Mutations in a minibinder against a DUF1993 domain-containing protein

The target is a DUF1993 domain-containing protein from Dothideomycetidae.

Target sequence: MSVLYEMSSDLPPYTGIPLITRGLTQLSHQIAKAEEWASQNNVSSEDLVQRRLKEDMLPLSFQVQFSTNVAKGVLSKLAGLEDVKLEDNETTLAELRERVDRVAELFRAVEGRKDLFEGKEEQEITVNVPSKEFKFTGLVYLQYWVLPNFFFHITTAYDLFRQEGVPLGKGDFLGTP

Starting binder sequence: DYNMKRLLKGALVFLRLKAKRGDPMTDSMKELLAILDKNDAMGGDNEDLIAEAAELVEKYEDLQEFMYEIYMQ

This is the structural model for those sequences.
Amino acid sequence: MSVLYEMSSDLPPYTGIPLITRGLTQLSHQIAKAEEWASQNNVSSEDLVQRRLKEDMLPLSFQVQFSTNVAKGVLSKLAGLEDVKLEDNETTLAELRERVDRVAELFRAVEGRKDLFEGKEEQEITVNVPSKEFKFTGLVYLQYWVLPNFFFHITTAYDLFRQEGVPLGKGDFLGTP
Amino acid sequence: DYNMKRLLKGALVFLRLKAKRGDPMTDSMKELLAILDKNDAMGGDNEDLIAEAAELVEKYEDLQEFMYEIYMQ
Repeated sequence: MSVLYEMSSDLPPYTGIPLITRGLTQLSHQIAKAEEWASQNNVSSEDLVQRRLKEDMLPLSFQVQFSTNVAKGVLSKLAGLEDVKLEDNETTLAELRERVDRVAELFRAVEGRKDLFEGKEEQEITVNVPSKEFKFTGLVYLQYWVLPNFFFHITTAYDLFRQEGVPLGKGDFLGTP
Repeated sequence: DYNMKRLLKGALVFLRLKAKRGDPMTDSMKELLAILDKNDAMGGDNEDLIAEAAELVEKYEDLQEFMYEIYMQ
């Protein structure tokens, strides 16, 4: 393997594992703070998960569901693991937190398993969306589809919590270094 | 990949918003809204109505593009 090839693969698909794991951990933390805040302020958990940042954006439940589904796809499409089925039917914050925690546990189960992601940079990955089929290399899939989508939706969830009055700050999103 | 049942729940929200605002809706969108409203009135988990809605989306290109737009929100 040439030095140029090795340098061009410095960002292997495994690099998504610690990034997404941390994002899921912090999303769970934010939901937990939202649960506590909702209880203290007599805000219905069922109502909160249906709130949206704008009328023409999807509700909080969808933001969490999408973020966890795109994250979970890394494990099946890149790591080759069996897809774990999640029902997208959560109606409470506690149910959403449980979903996030379940996906975070799947990611923790592959910590250190760089072998599962070796050679996947150029593997063809297919993503089916309504009316369209996208084909990516494993590297493009992770860096330009998965990570942007994941962080887009967890950021939307953060902003939605903030709009509703949940006392979050950037540290709740980033975590401690 | 994507979950059609979840996206149809999103479609209901957007179609209701269009109706509330008076935004233009195609005949196929009106038909989809009618199916999804009926499903929601029955608890949201009627598999026959969900399958009917999914089949309608497969039939009409404008509904397919609408579902993609929802997915990209």

All structures and binding effects described here come from computation, and none is an experimental observation.

1. The binder mutation L17Y, in helix 1, is predicted to leave binding about the same. Tyrosine rests against the target's E55 and D56, just as leucine does. The larger ring and its hydroxyl find no additional partner on this acidic loop, and the starting design remains the reference.

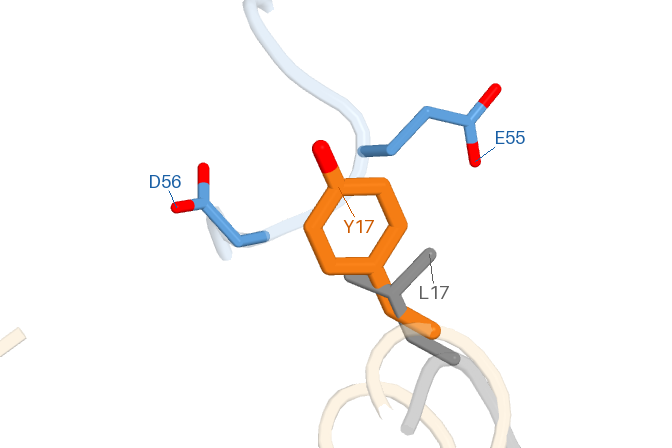
L17Y beside target residues E55 and D56, with the old side chain in gray, the new one in orange and the target's residues in blue. Dashes in these pictures mark polar contacts in a single prediction; the discussion ignores those that don't recur across predictions.

2. V13I, also in the binder's first helix, is computed to be favorable. Valine only grazes the target's R52, whereas isoleucine lies against both R52 and P59. The proline ring and the hydrocarbon stretch of arginine offer nonpolar surface, which one extra carbon seems enough to reach. This candidate becomes the reference.

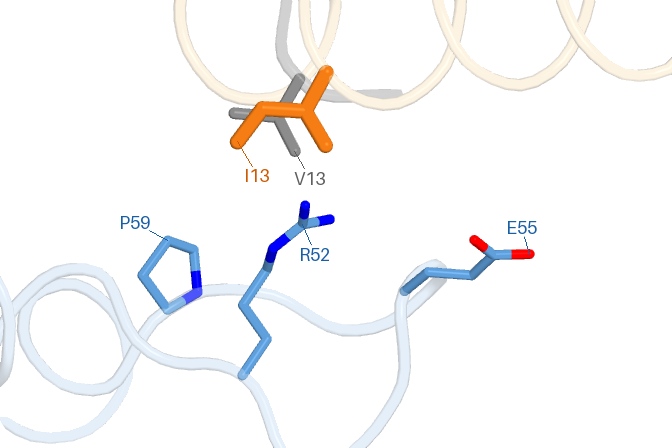
V13I with target residues R52, E55 and P59.

3. With Y68F in binder helix 4, the calculation shows little change. Phenylalanine keeps the contacts with target V129, K132 and F134 and gives up the one with P130. The ring appears to do the useful work without the hydroxyl. The mutation is not retained.

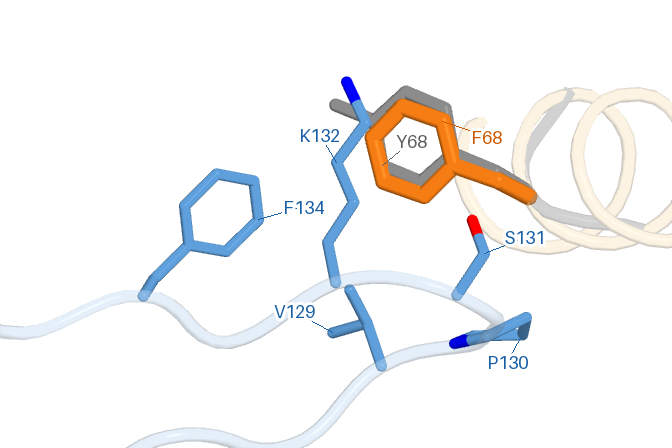
Y68F with target residues V129, P130, K132 and F134.

4. The candidate carrying R6M in helix 1 is predicted to bind better. Arginine lies against the target's F62, Q65 and D88; methionine keeps all three and adds F66. A flexible, uncharged chain plausibly suits the two phenylalanines better than one ending in a charge. Further along the helix, binder R21 comes into contact with target E55. R6M joins V13I in the reference.

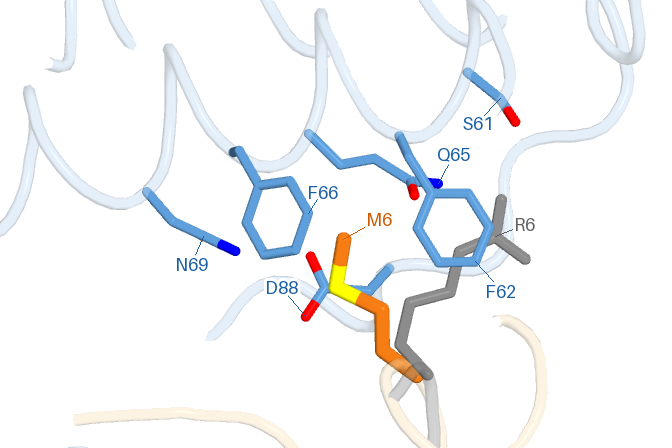
R6M with target residues F62, Q65, F66 and D88.

5. Together, D1S at the binder's N terminus, K9M in helix 1 and Y71R in helix 4 are strongly disfavored by the calculation. In the reference, D1 forms a salt bridge with target K77 and a hydrogen bond to the backbone of N128, K9 is only lightly engaged, and Y71 sits against target V129, P130 and W145. The candidate cannot be placed reliably on the target, so its contacts are unknown. Removing a salt bridge and bringing a charge to a nonpolar patch could both be costly, but neither is tested separately here. The reference stands.

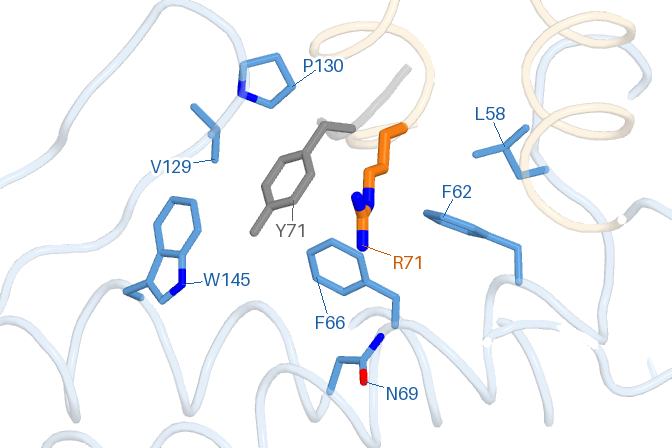
Y71R with surrounding target residues, including F66, V129, P130 and W145.

6. Y2W, in the binder's N-terminal loop, is expected to hurt. Tyrosine lies along target N128, V129 and P130. Tryptophan keeps the last two and exchanges its packing against N128 for a hydrogen bond to that residue's backbone. Binder Q73 gains a hydrogen bond to target Q63, but binder D1 and R21 lose contact with target V127 and E55, respectively. The bulkier ring may shift how the binder sits, and tyrosine is kept.

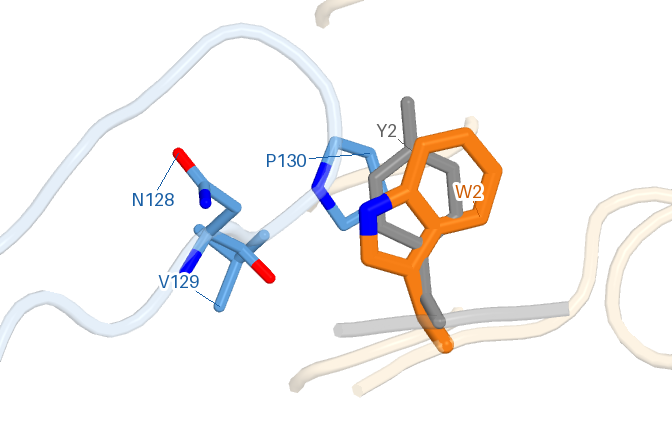
Y2W with target residues N128, V129 and P130.

7. M6F in binder helix 1 is computed to be unfavorable. Phenylalanine touches the same target residues as methionine: F62, Q65, F66 and D88. Elsewhere, binder D1 gains a hydrogen bond to target N128 and binder Y71 reaches target F66, while binder R21 parts from target E55. These contacts do not clearly explain the loss, though a rigid ring may fit less comfortably than a pliable chain. Methionine stays.

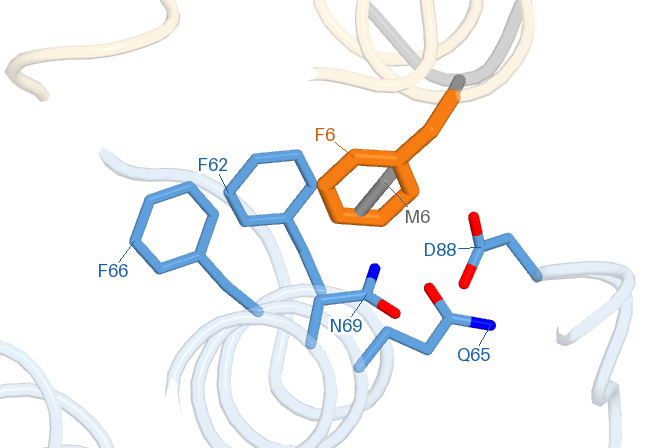
M6F with target residues F62, Q65, F66 and D88.

8. Shortening a helix 4 side chain by I70V is predicted to be about neutral. The binder's isoleucine rests on target L58, which valine scarcely reaches. That contact evidently contributes little, and the reference is unchanged.

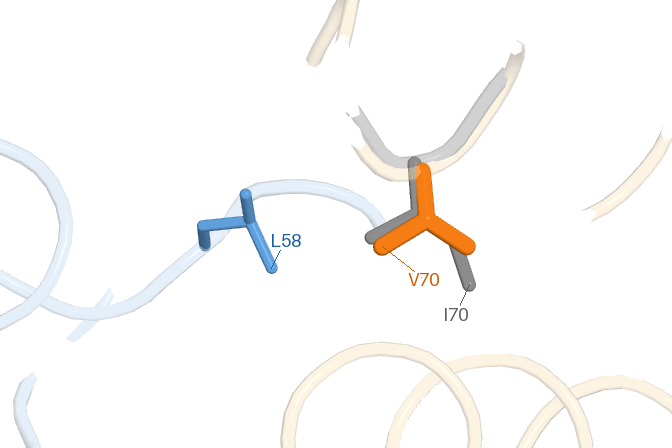
I70V with target residue L58.

9. A candidate combining F14I and L17V in helix 1 with E69Q in helix 4 is expected to be a stronger binder. I14 retains the phenylalanine's contacts with target D56 and L58 but not M57, and V17 still meets target E55 and D56. Binder residue 69 has no lasting contact in either form. The gains appear elsewhere: binder R21 forms a salt bridge with target D56, and binder Q64 settles against target S131. Smaller side chains may let helix 1 approach the acidic loop more closely, although no single mutation can be credited. All three enter the reference.

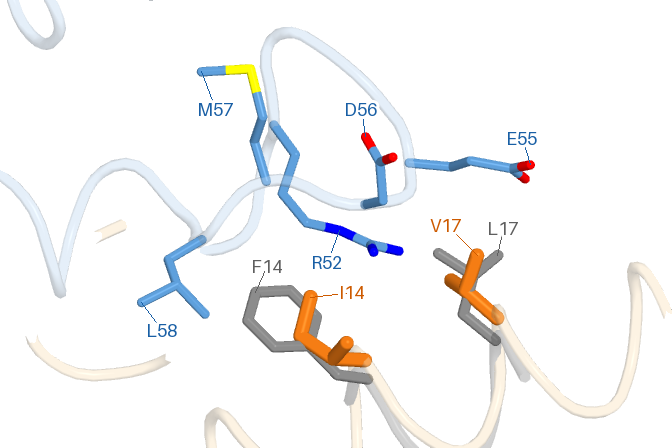
F14I and L17V with target residues E55, D56, M57 and L58.

10. D1T, at the binder's N terminus, is disfavored by the calculation. Aspartate pairs with target K77, lies against V127 and N128, and hydrogen-bonds to the N128 backbone. Threonine retains only a faint contact with N128. This single change suggests that the carboxylate helps anchor the terminus, and that its removal may have contributed in candidate 5. Aspartate is retained.

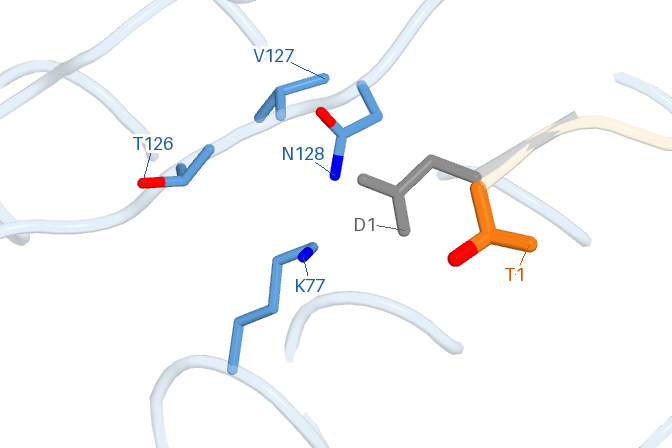
D1T with target residues K77, V127 and N128.

11. With M6R, G10P and V17L, all in helix 1, the binder is predicted to bind much worse. R6 leaves the target's F62, Q65 and F66 for a salt bridge with D88 and hydrogen bonds to N69 and the L86 backbone, which also brings it near the like charge of target K72. P10 presses on target L58 and F62, which glycine only brushes, and L17 keeps the contacts of valine. Binder D1 loses its hold on target V127 and N128. Reversing the favorable R6M probably costs something, and proline, lacking a backbone NH, may distort the helix. None of the three is kept.

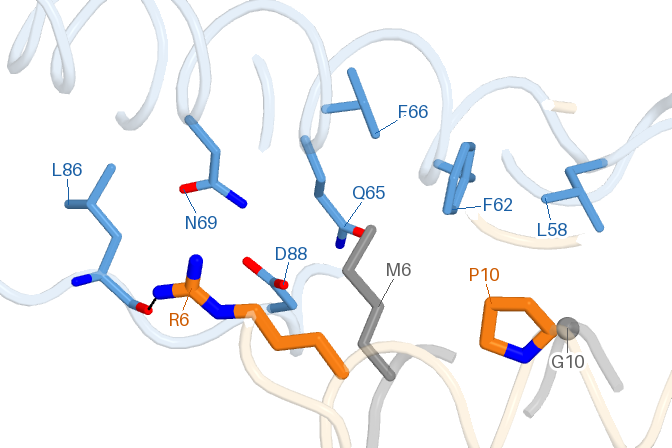
M6R and G10P with target residues including L58, F62, N69, L86 and D88.

12. V17A in helix 1 makes no appreciable difference to predicted binding. Even alanine touches the target's E55 and D56. Binder I14 and Q73 gain contact with target M57, and Q73 hydrogen-bonds to the backbone of target L58, without net benefit. Read alongside L17Y, this suggests that position 17 tolerates a wide range of sizes. The reference keeps valine.

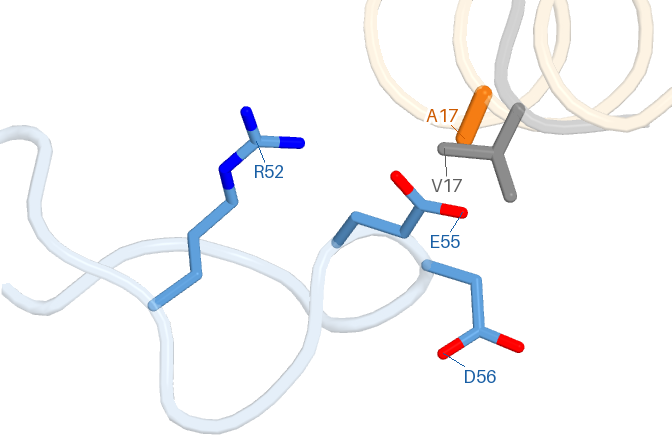
V17A with target residues R52, E55 and D56.

13. The combination of N3A in the N-terminal loop, V17A in helix 1 and Y71L in helix 4 is computed to be strongly unfavorable. A3 cannot make the asparagine's hydrogen bond to target D88, and A17 touches target E55 but no longer D56. L71 holds target V129 while losing P130 and W145. Binder Y2 also comes away from target N128 and P130, although binder K9 gains contact with target F62. Since V17A alone is neutral, N3A, Y71L or their combination is the likelier cause. The candidate is set aside.

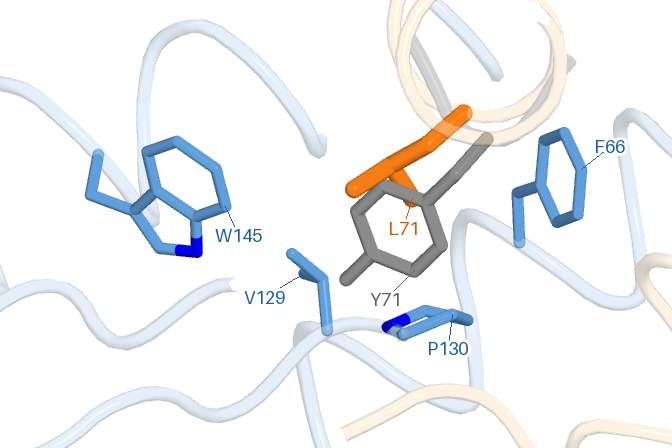
Y71L with target residues F66, V129, P130 and W145.

14. G10L, I13E and R21H, all in helix 1, give a candidate expected to be a much weaker binder. L10 makes fuller contact with target L58 and F62, and E13 trades the isoleucine's packing against target R52 and P59 for a salt bridge with R52. H21 gives up the arginine's salt bridges to target E55 and D56. Binder M6, L7 and I14 lose contact with target Q65, F66 and D56, respectively. Bulk at position 10 may prop the helix away, and the new ion pair apparently cannot offset the losses, but the effects cannot be separated. The reference holds.

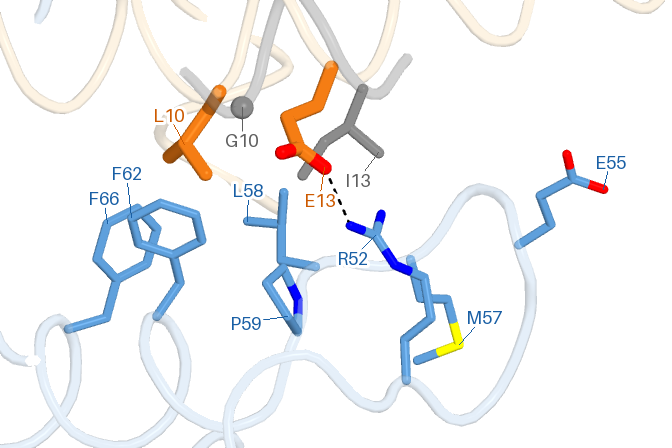
I13E and G10L with target residues including R52, L58, P59 and F62.

15. Y68F in helix 4, now made in the current reference, is predicted to be neither better nor worse. Both rings lie against target V129, K132 and F134. As in candidate 3, the hydroxyl seems dispensable, and tyrosine stays.

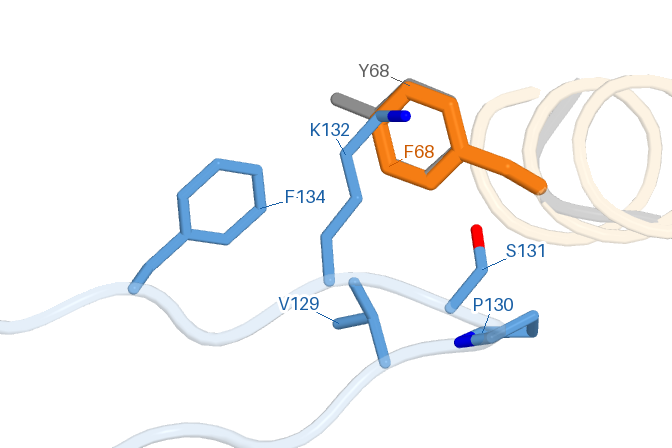
Y68F with target residues V129, K132 and F134.

16. For Y71H in helix 4, computed binding is essentially unchanged. Histidine preserves the contacts with target V129 and P130 but falls short of W145. A smaller flat ring thus appears sufficient, and the lost W145 contact alone is unlikely to explain candidate 13. The mutation is not adopted.

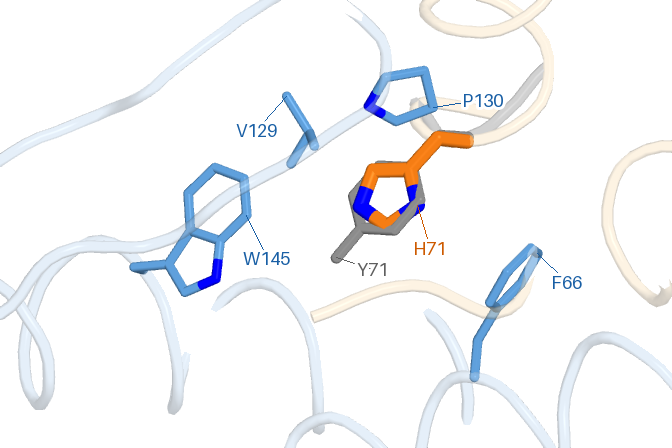
Y71H with target residues F66, V129, P130 and W145.

17. K9D and I13K in helix 1, together with M72Q in helix 4, are expected to hurt severely. D9 loses the lysine's slight contact with target F62, and Q72 loses the methionine's contact with target W145. K13 still lies against target R52 and P59, but places a positive charge beside the arginine. Binder V17, R21 and Q73 all lose interactions with target D56. Charge repulsion and lost nonpolar contact are plausible causes, though neither is isolated. The reference is kept.

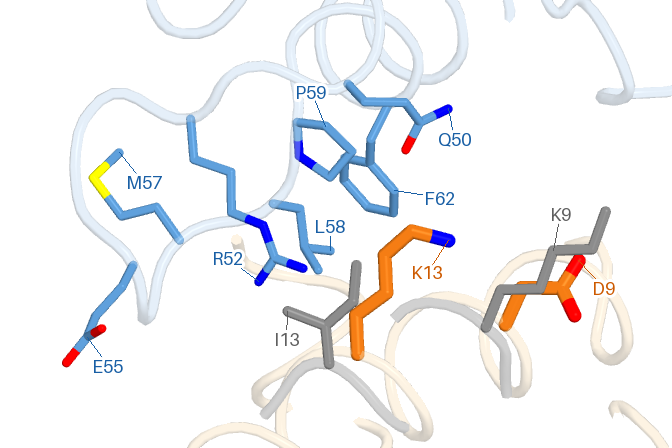
I13K and K9D with target residues including R52, P59 and F62.

The best design overall is candidate 9, which carries R6M, V13I, F14I, L17V and E69Q. It is predicted to bind much better than the starting design, and its interface is modelled with confidence.

Final binder sequence: DYNMKMLLKGALIILRVKAKRGDPMTDSMKELLAILDKNDAMGGDNEDLIAEAAELVEKYEDLQEFMYQIYMQ

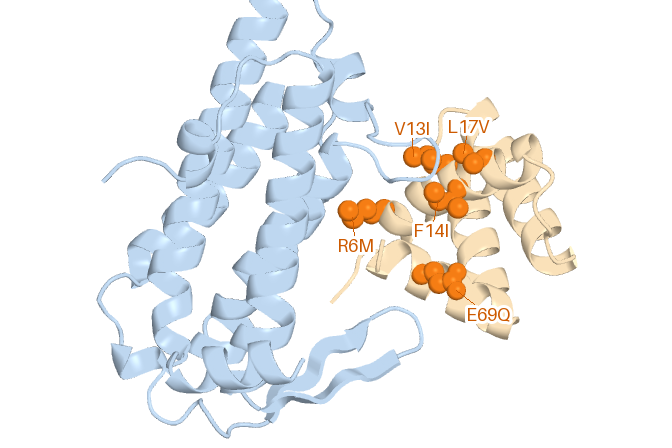
The final complex, with the target in pale blue, the binder in pale orange and the side chains that differ from the start as orange spheres.

Against this target, the predictions favor nonpolar contact flanked by charge pairs. The clearest preferences are for binder aspartate 1 opposite target K77, tyrosine 2 along target N128 to P130, flexible methionine 6 against target F62 and F66, and isoleucine 13 against target R52 and P59. Isoleucine 14 and valine 17 are favored as part of a set with E69Q, in which binder R21 pairs with the target's acidic E55 and D56. In helix 4, rings at positions 68 and 71 cover the patch around target V129, with phenylalanine acceptable at 68 and histidine at 71. Positions 17 and 70 tolerate smaller side chains.

The predictions disfavor threonine at binder position 1, tryptophan at 2, and arginine or phenylalanine at 6. On the less certain evidence of combined mutations, they also argue against proline or leucine at 10, a charge at 13, and arginine or leucine at 71, and they favor leaving the binder's N3, R21 and M72 in place.